Target, a flavin reductase family protein from Propionibacteriales: MSAHPAYGTRQPGISLVPAIPEPAVSPELYRSVFRLHAGGVAAITAAAGSAPVGFTATSVVSVSLNPPMVSFSLSNSASSFSVVDRASYAAINLLAADQSELAVRFATSGIDRFAHPTRWSTLADGTPVLDDAASLLHGRIAHRFAVGDHQIVVLRLLTAEVRRPYRPLVYHDGGYGALAGSGDLR

Starting binder, a minibinder of 64 residues: SDEDYEGKTAQELLAILTEYFRENGVDVDENDIKQMQTVAAAVVLVLEDPGFDLKAYVDAAKKS

Modelled complex:
């Protein structure tokens, strides 16, 4: 596993590029490009002495094996932001290809994402976890970084579990899908 | 220097390490969340792993 799952291959002296690039990449162009970038899907869950929150993310990235650390990001405007910002722990619920409905639920605004039929439970430290997640990562929030209109959150992992063999749920081009089998790769 | 990072917050180190990456040939766009996750990971390792070799980490990012 790399120290960082980074894209495209990916690079000299004092940079003359301005710290904030000129606006040559519109938000619309940015979205059209990243709509085509495939991402593995998780639901992030947390609580801070309150009702649980959770949201669907494609930003889960490994940080380190030793010590074991992982990161994710969320928008400052996300409904879960205030709870995640106050939480001491979080869970990353990795989703299987057959769990697109759970991913959609945790991406839908204005509903109680933890209401029935969501099956969930609480770890000893108060962290909510999704009982049906294919894999679970749980950890202490070690650091937060403000980056533009987002926050990057880094977990120091306390536990990790693969609950069942699975193909990962993948987000691509505005939809959810699965990886093809090895004999079917194109 | 040896004490450049002493007393700095994680957020301050993010800015410092962004420039360190650039000085060592890794072009970092601070508006790119994935690139900034790489820099943030380095900050965390500087803070939490006394044996962490930042130069080696940056060199590995340069080759990726």
């Amino acid at each position: 596993m790399s120290a960082h799952p980074a894209y495209g291959t990916r690079q000299p002296g004092i940079s003359l590029v301005p710290a904030i690039p000129e606006p040559a990449v519109s938000p619309e162009l940015y979205r059209s490009v990243f709509r085509l970038h495939a991402g593995g899907v998780a639901a992030i869950t947390a609580a801070a002495g309150s009702a649980p929150v959770g949201f669907t993310a494609t930003s889960v990235v490994s940080v380190s094996l030793n010590p074991p650390m992982v990161s994710f990001s969320l928008s400052n405007s996300a409904s879960s932001f205030s709870v995640v910002d106050r939480a001491s722990y979080a869970a990353i619920n990795l989703l299987a290809a057959d769990q697109s409905e759970l991913a959609v639920r945790f991406a839908t605004s204005g509903i109680d994402r933890f209401a029935h039929p969501t099956r969930w439970s609480t770890l000893a430290d108060g962290t909510p976890v999704l009982d049906d997640a294919a894999s679970l990562l749980h950890g202490r929030i070690a650091h937060r970084f403000a980056v533009g209109d987002h926050q990057i959150v880094v977990l120091r992992l306390l536990t990790a579990e693969v609950r069942r063999p699975y193909r990962p749920l993948v987000y691509h081009d505005g939809g959810y899908g699965a990886l093809a089998g090895s004999g079917d790769l194109r | 220097s040896d004490e450049d990072y002493e007393g700095k917050t994680a957020q301050e180190l993010l800015a410092i390490l962004t420039e360190y990456f650039r000085e060592n040939g890794v072009d970092v766009d601070e508006n790119d969340i994935k690139q900034m996750q790489t820099v943030a990971a380095a900050v965390v390792l500087v803070l939490e792993d006394p044996g962490f070799d930042l130069k080696a980490y940056v060199d590995a990012a340069k080759k990726s």

Everything said here about structures and binding is computed; none of it has been measured.

Problem: Leu47 sits near the end of the binder's helix 2. What does L47W, a change to a large aromatic side chain, do to the starting design?

Solution: The L47W mutant ranks lower than the start in the predictions, so the start stays the best design so far. Neither version gives a binding pose that can be trusted, so there are no contacts to explain the drop.

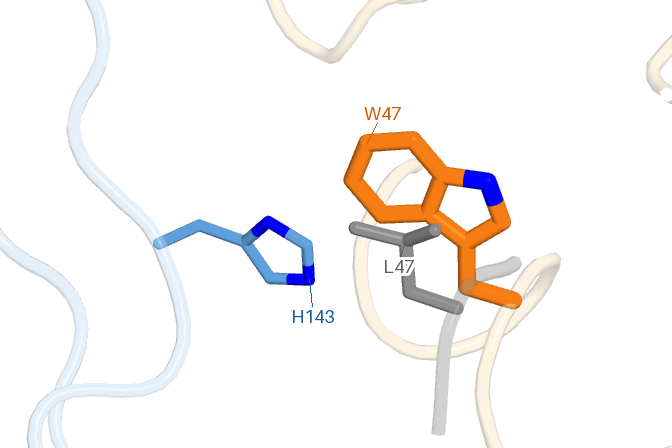
Close-up of L47W with the target's His143; the old side chain is gray, the new one orange and the target's residues blue. Throughout, dashed lines are the polar contacts of just the one model drawn; some don't hold up in repeat predictions, and the text doesn't count them.

Problem: Glu30 lies in the binder's loop just before helix 2. How does the design respond to E30P?

Solution: Computed binding goes up by a large margin, and E30P is carried forward. The start has no reliable pose to compare with; now there is one, in which Pro30 makes only slight contact with the target's Val147. Losing a negative charge beside a greasy residue may help, though so faint a contact hardly accounts for so large a gain.

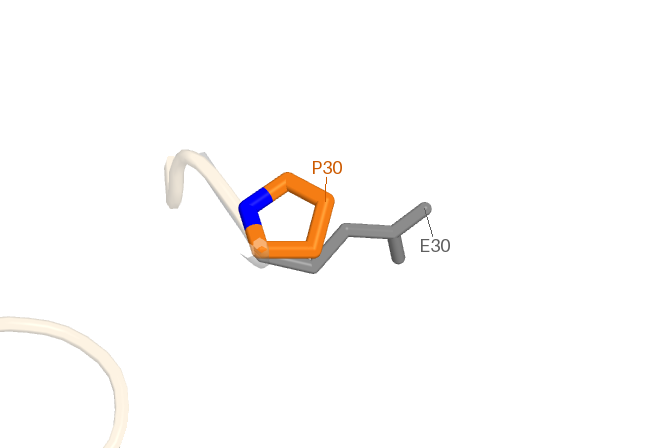
Close-up of E30P, the old binder laid onto the new pose, with no target residue close enough to be drawn.

Problem: Leu45, on helix 2, has light contact with the target's Val63, Ser64 and Met69. Is L45R better or worse?

Solution: L45R scores above the best design so far and replaces it. The pose shifts, and Arg45 now rests against the target's Ser64. Nearby, the binder's Val44 gains contact with Val63 and Glu48 gains contact with Met69, while Glu48 loses a salt bridge with the target's Arg156. A polar side chain probably suits Ser64 better than leucine does.

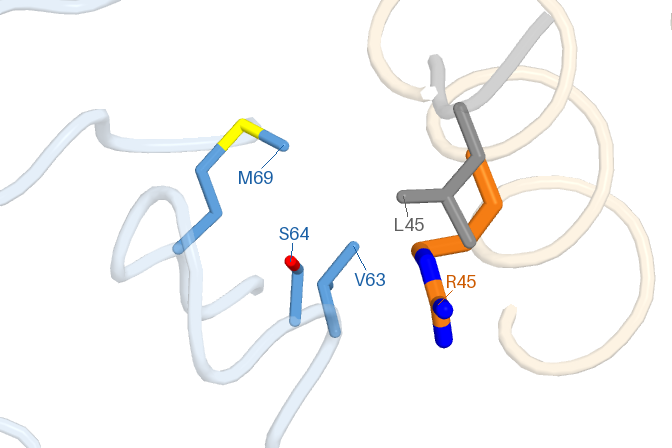
Close-up of L45R with the target's Val63, Ser64 and Met69.

Problem: The next mutant combines A10I on helix 1 with Q37R and L47H on helix 2. What becomes of the interface?

Solution: A10I/Q37R/L47H ranks far lower, and the best design so far stays. Before the changes, Ala10 sits against the target's Phe145, Leu47 lightly meets His143, and Gln37 hydrogen-bonds to the backbone of Ser59 and to Ser71 while lying against Val61 and Ile152. The mutant has no dependable pose. Replacing neutral Gln37 with a charged side chain may cost those bonds, but the three changes can't be separated.

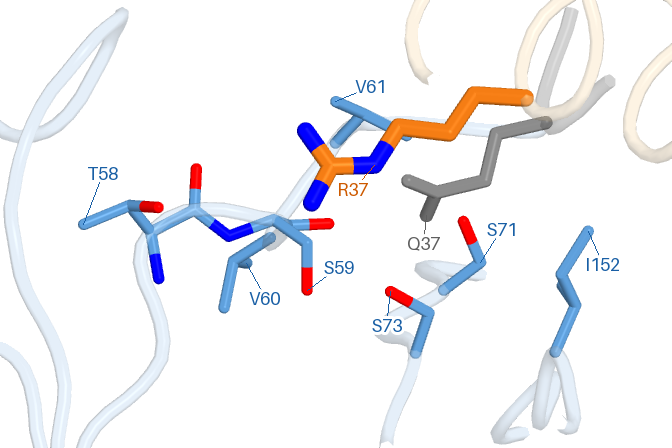
Close-up of Q37R, the mutant laid onto the earlier design's pose, with the target's Thr58, Ser59, Val60, Val61, Ser71, Ser73 and Ile152.

Problem: Q11E and L14F alter helix 1, and A41Y alters helix 2. Can the binder take all three?

Solution: Computed binding goes down sharply for Q11E/L14F/A41Y, which is dropped. In the best design so far, Gln11 hydrogen-bonds to the backbone of the target's Ala146 and rests on that residue, Leu14 covers Phe145, and Ala41 sits on Val63. None of this survives in a trustworthy pose. The two added aromatic rings may be too bulky, but the blame can't be divided.

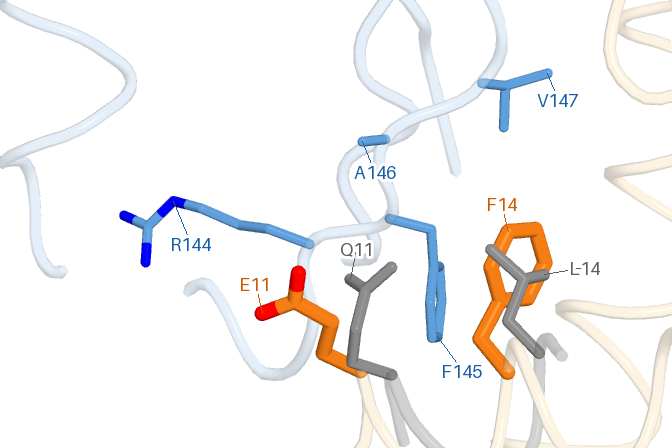
Close-up of L14F and Q11E with the target's Arg144, Phe145, Ala146 and Val147.

Problem: V26L changes a loop, while R45L and L47M change helix 2. Do more greasy side chains help?

Solution: V26L/R45L/L47M scores far below the best design so far, which is kept. Met47 touches the target's His143 more firmly than Leu47 does, and Leu26 turns inward to the binder's own Leu16. But Leu45 only grazes Val63 and Ser64, the pose shifts, and Gln37 loses Val61. The return of leucine at 45 may contribute, since polar arginine seems the better partner for Ser64.

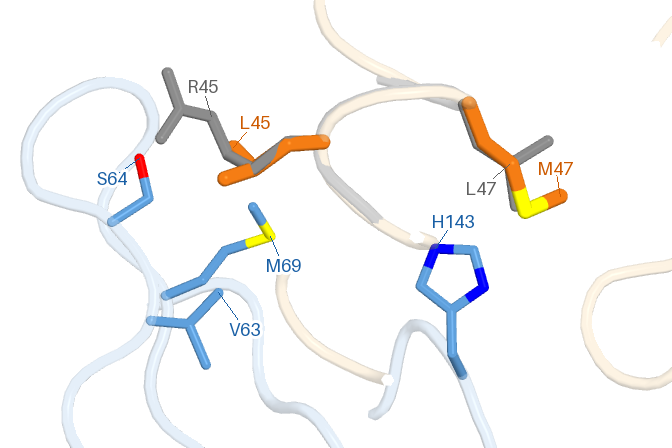
Close-up of R45L and L47M, the old binder laid onto the new pose, with the target's Val63, Ser64, Met69 and His143.

Problem: K8Y lies in the loop before helix 1, Q11E on helix 1 and K34R at the start of helix 2. What do they do together?

Solution: K8Y/Q11E/K34R ranks far lower and isn't kept. Lys8 has no lasting contact to lose and Lys34 only brushes the target's Thr58, whereas Gln11 holds Ala146, partly through a hydrogen bond to its backbone. No reliable pose remains. The added negative charge at 11 is a reasonable suspect, not a proven one.

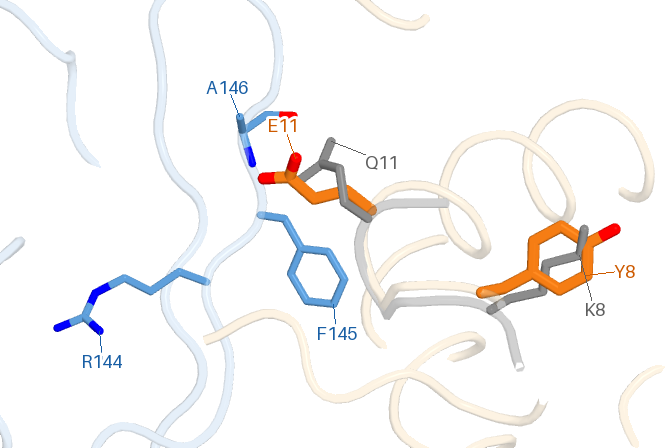
Close-up of Q11E and K8Y, the mutant laid onto the earlier design's pose, with the target's Arg144, Phe145 and Ala146.

Problem: Val43 is on helix 2, facing the target's Phe145. Does V43L, a slightly larger greasy side chain, fit?

Solution: No: computed binding goes down by a large margin, and Val43 stays. Its contact with Phe145 has no counterpart in the mutant, which lacks a dependable pose. Leucine is just as greasy, so its extra size is the likelier problem.

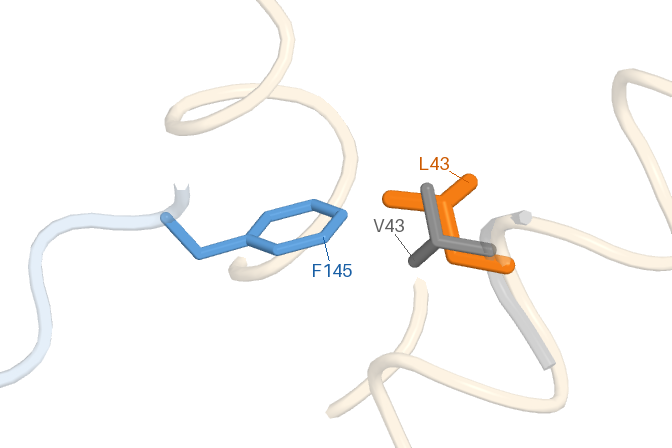
Close-up of V43L, the mutant laid onto the earlier design's pose, with the target's Phe145.

Problem: Val44, next along helix 2, touches the target's Val63, Met69, His143, Phe145 and Val154. What does V44T change?

Solution: V44T ranks level with the best design so far, so it isn't carried forward. Thr44 keeps Val63, Met69 and His143 but loses Phe145 and Val154. Elsewhere Arg45 gains Val63, Glu48 gains Pro67, and Gln37 loses Val61. Threonine is close to valine in size, which may be why the swap is tolerated.

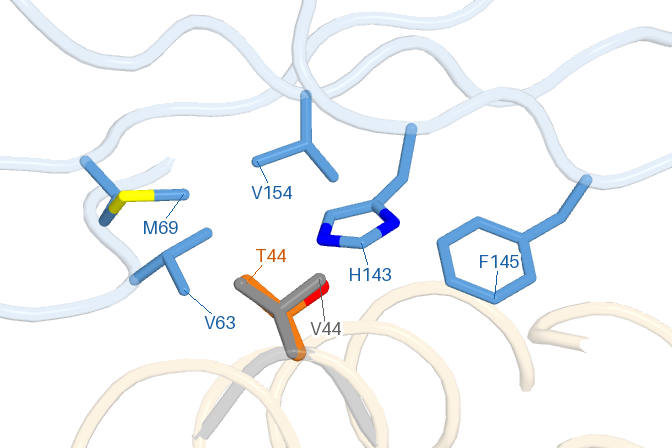
Close-up of V44T, the old binder laid onto the new pose, with the target's Val63, Met69, His143, Phe145 and Val154.

Problem: Met36, on helix 2, lies against the target's Val147. Can an aromatic ring do the same job in M36F?

Solution: M36F scores far below the best design so far and is set aside. The contact with Val147 can't be seen in any trustworthy pose of the mutant. A stiff ring probably adapts to this spot less well than methionine's flexible chain.

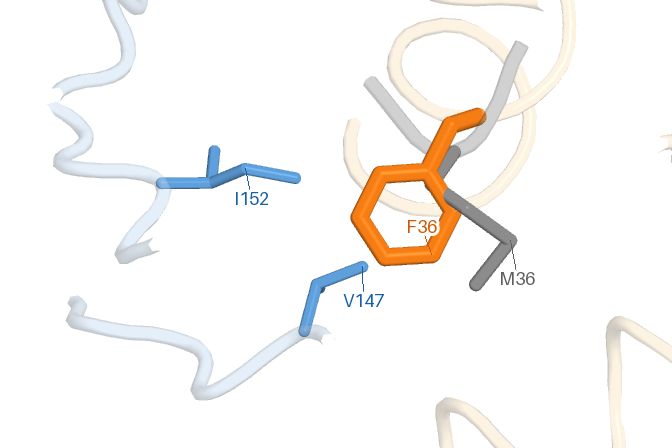
Close-up of M36F, the mutant laid onto the earlier design's pose, with the target's Val147 and Ile152.

Problem: Ala10, near the start of helix 1, sits on the target's Phe145. Does A10L, with more greasy surface, improve on it?

Solution: Computed binding goes down a long way, and Ala10 stays. On contacts alone this is surprising: Leu10 keeps Phe145 and adds His143, and Glu48 gains a salt bridge with Arg156. The contacts don't explain the fall; leucine's bulk may carry a cost they don't show.

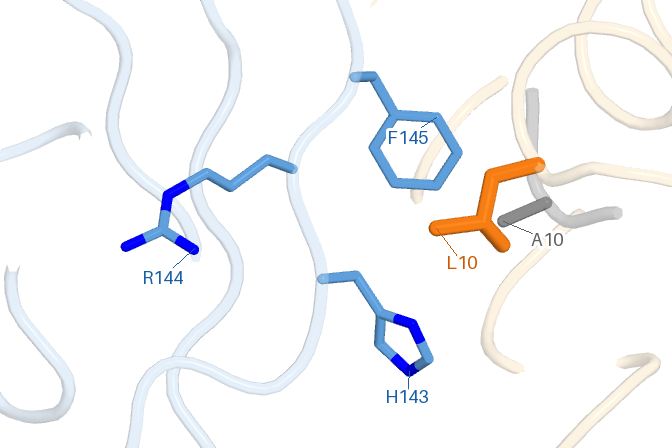
Close-up of A10L, the old binder laid onto the new pose, with the target's His143, Arg144 and Phe145.

Problem: Three changes come together: A10P on helix 1, D32N in the loop before helix 2, and A40V on helix 2. Where does this mutant rank?

Solution: A10P/D32N/A40V ranks higher and becomes the best design so far. Pro10 still sits on the target's Phe145, and Val40 still covers Phe145 and Ile152, as Ala40 does. Residue 32 has no steady contact either way, and Glu48 gains Pro67. Valine's larger greasy surface may help at 40, but no single change can claim the gain.

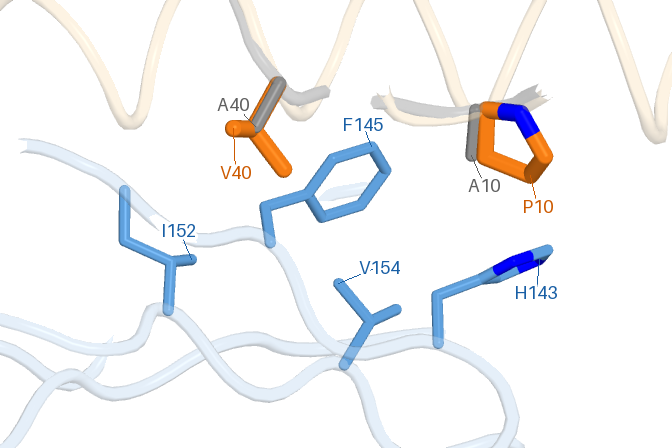
Close-up of A40V and A10P with the target's His143, Phe145, Ile152 and Val154.

Problem: P10R alters helix 1, while Q37N and R45K alter helix 2. How does this set fare?

Solution: P10R/Q37N/R45K scores far below the best design so far, which remains. At stake are Pro10 on the target's Phe145, Arg45 on Ser64, and Gln37 with its two hydrogen bonds and its contacts with Val61 and Ile152. The mutant has no reliable pose. A charge placed against Phe145 is one plausible fault, but the set doesn't show which change matters most.

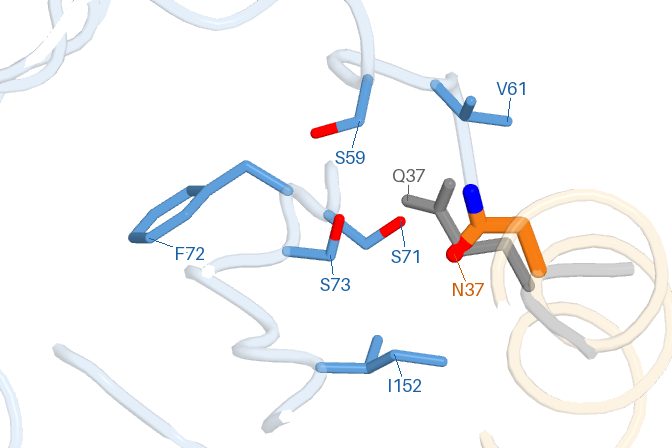
Close-up of Q37N, the mutant laid onto the earlier design's pose, with the target's Ser59, Val61, Ser71, Phe72, Ser73 and Ile152.

Problem: P30T and G51D fall in loops, and Y57F on helix 3. Do they matter?

Solution: Computed binding is essentially unchanged for P30T/G51D/Y57F, so the mutant isn't adopted. Thr30 touches the target's Val147 as lightly as Pro30 does, and positions 51 and 57 have no steady contact before or after. Like proline, threonine is uncharged, which may be enough at 30.

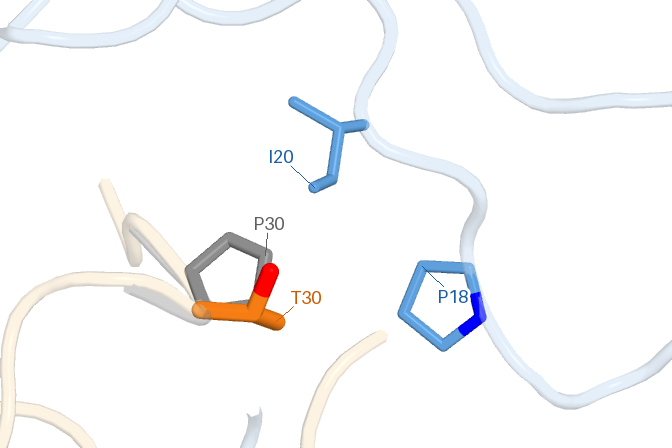
Close-up of P30T, the old binder laid onto the new pose, with the target's Pro18 and Ile20.

Problem: Glu23 is at the end of helix 1. What does reversing its charge with E23K do?

Solution: E23K scores about the same as the best design so far, which is kept. Neither side chain has a steady contact with the target, so the charge probably has little to act on.

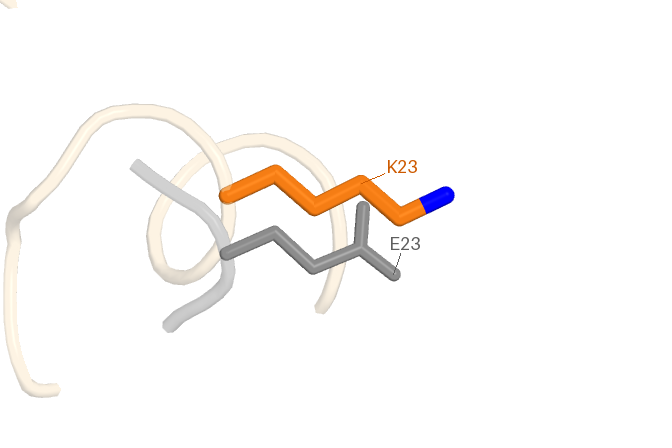
Close-up of E23K, with no target residue close enough to be drawn.

Problem: Position 10 now holds proline. How does P10L compare?

Solution: P10L ranks lower, and Pro10 stays. Leu10 still rests on the target's Phe145, so the listed contacts don't account for the loss. As with leucine in place of alanine here, bulk is a possible reason.

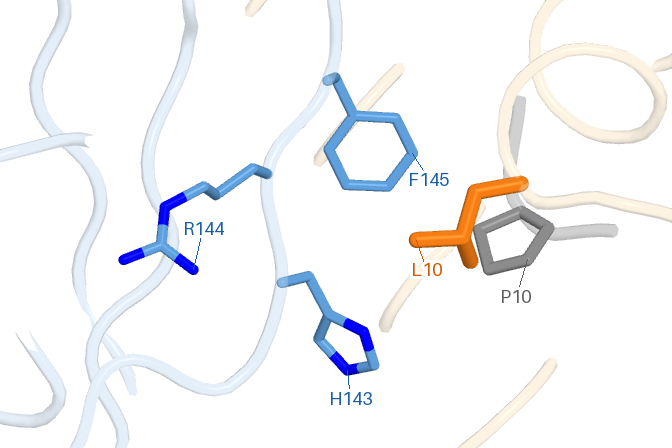
Close-up of P10L, the old binder laid onto the new pose, with the target's His143, Arg144 and Phe145.

Problem: Q37N, tested alone, keeps the same amide group on a shorter side chain. Is that enough?

Solution: It isn't: computed binding goes down steeply, and Gln37 is retained. Asn37 loses the hydrogen bonds to the backbone of the target's Ser59 and to Ser71, and only lightly touches Val61, Ser71 and Ile152. The binder's Ala41 also loses Val63. The shorter side chain probably can't reach as glutamine does.

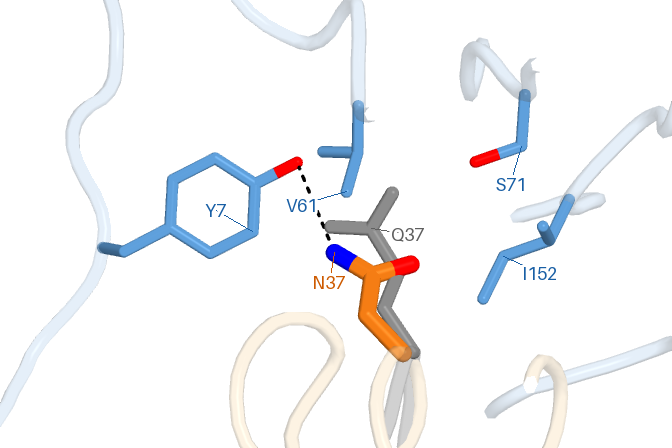
Close-up of Q37N, the old binder laid onto the new pose, with the target's Tyr7, Val61, Ser71 and Ile152.

Problem: The next mutant joins L14S on helix 1 to M36W and V44K on helix 2. What follows?

Solution: L14S/M36W/V44K ranks far lower and is rejected. It puts at risk Leu14 on the target's Phe145, Met36 on Val147, and Val44 across its greasy patch, and no dependable pose is left. A polar and a charged side chain probably suit those greasy surfaces badly, though the shares can't be told apart.

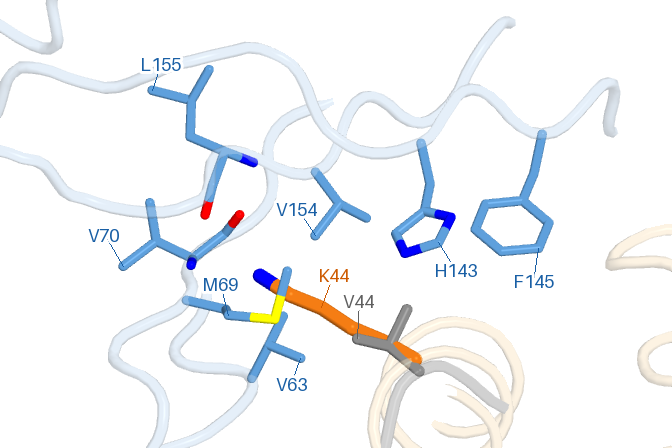
Close-up of V44K, the mutant laid onto the earlier design's pose, with the target's Val63, Met69, Val70, His143, Phe145, Val154 and Leu155.

The overall best is the A10P/D32N/A40V mutant, which also carries E30P and L45R. Its computed binding is far above the start's, with a confident predicted interface.

Best design: SDEDYEGKTPQELLAILTEYFRENGVDVDPNNIKQMQTVVAAVVRVLEDPGFDLKAYVDAAKKS

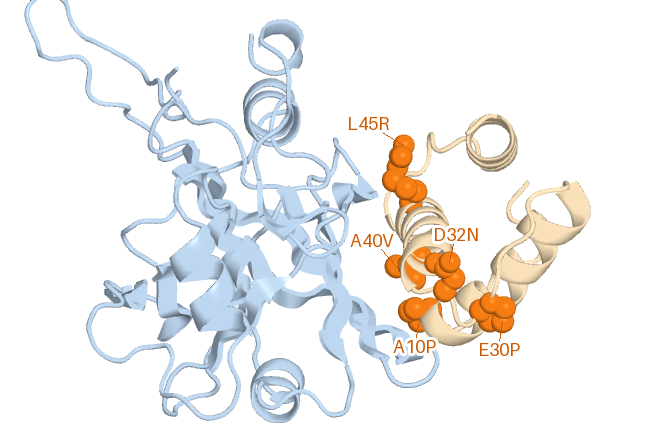
The whole final complex, target pale blue and binder pale orange, with the side chains that differ from the start as orange spheres.

Problem: What does this target want from a binder?

Solution: The predictions favor a greasy face built from two helices. Target Phe145 is its center, met by Pro10, Leu14, Val40, Val43 and Val44. Position 10 favors something compact, as leucine lowers the ranking over both alanine and proline. Position 43 favors valine over leucine, and 44 accepts valine or threonine. Met36 on Val147 is best left alone, since phenylalanine there is costly. Ile33, never varied, covers Val147, His150 and Ile152.

Within that face, Gln37 is the clearest polar need: neutral, and long enough to bond with Ser59's backbone and Ser71. Gln11 seems to play a similar part at Ala146, though Q11E is only seen in company. Arginine is favored over leucine at 45, beside Ser64, while Glu48 reaches Pro67, Met69 and His143. At 30, replacing glutamate with proline gives a large predicted gain, and threonine seems to serve as well. What to avoid is extra bulk at 10 and 43, a shortened side chain at 37 and, less certainly, charge at 11 or 44.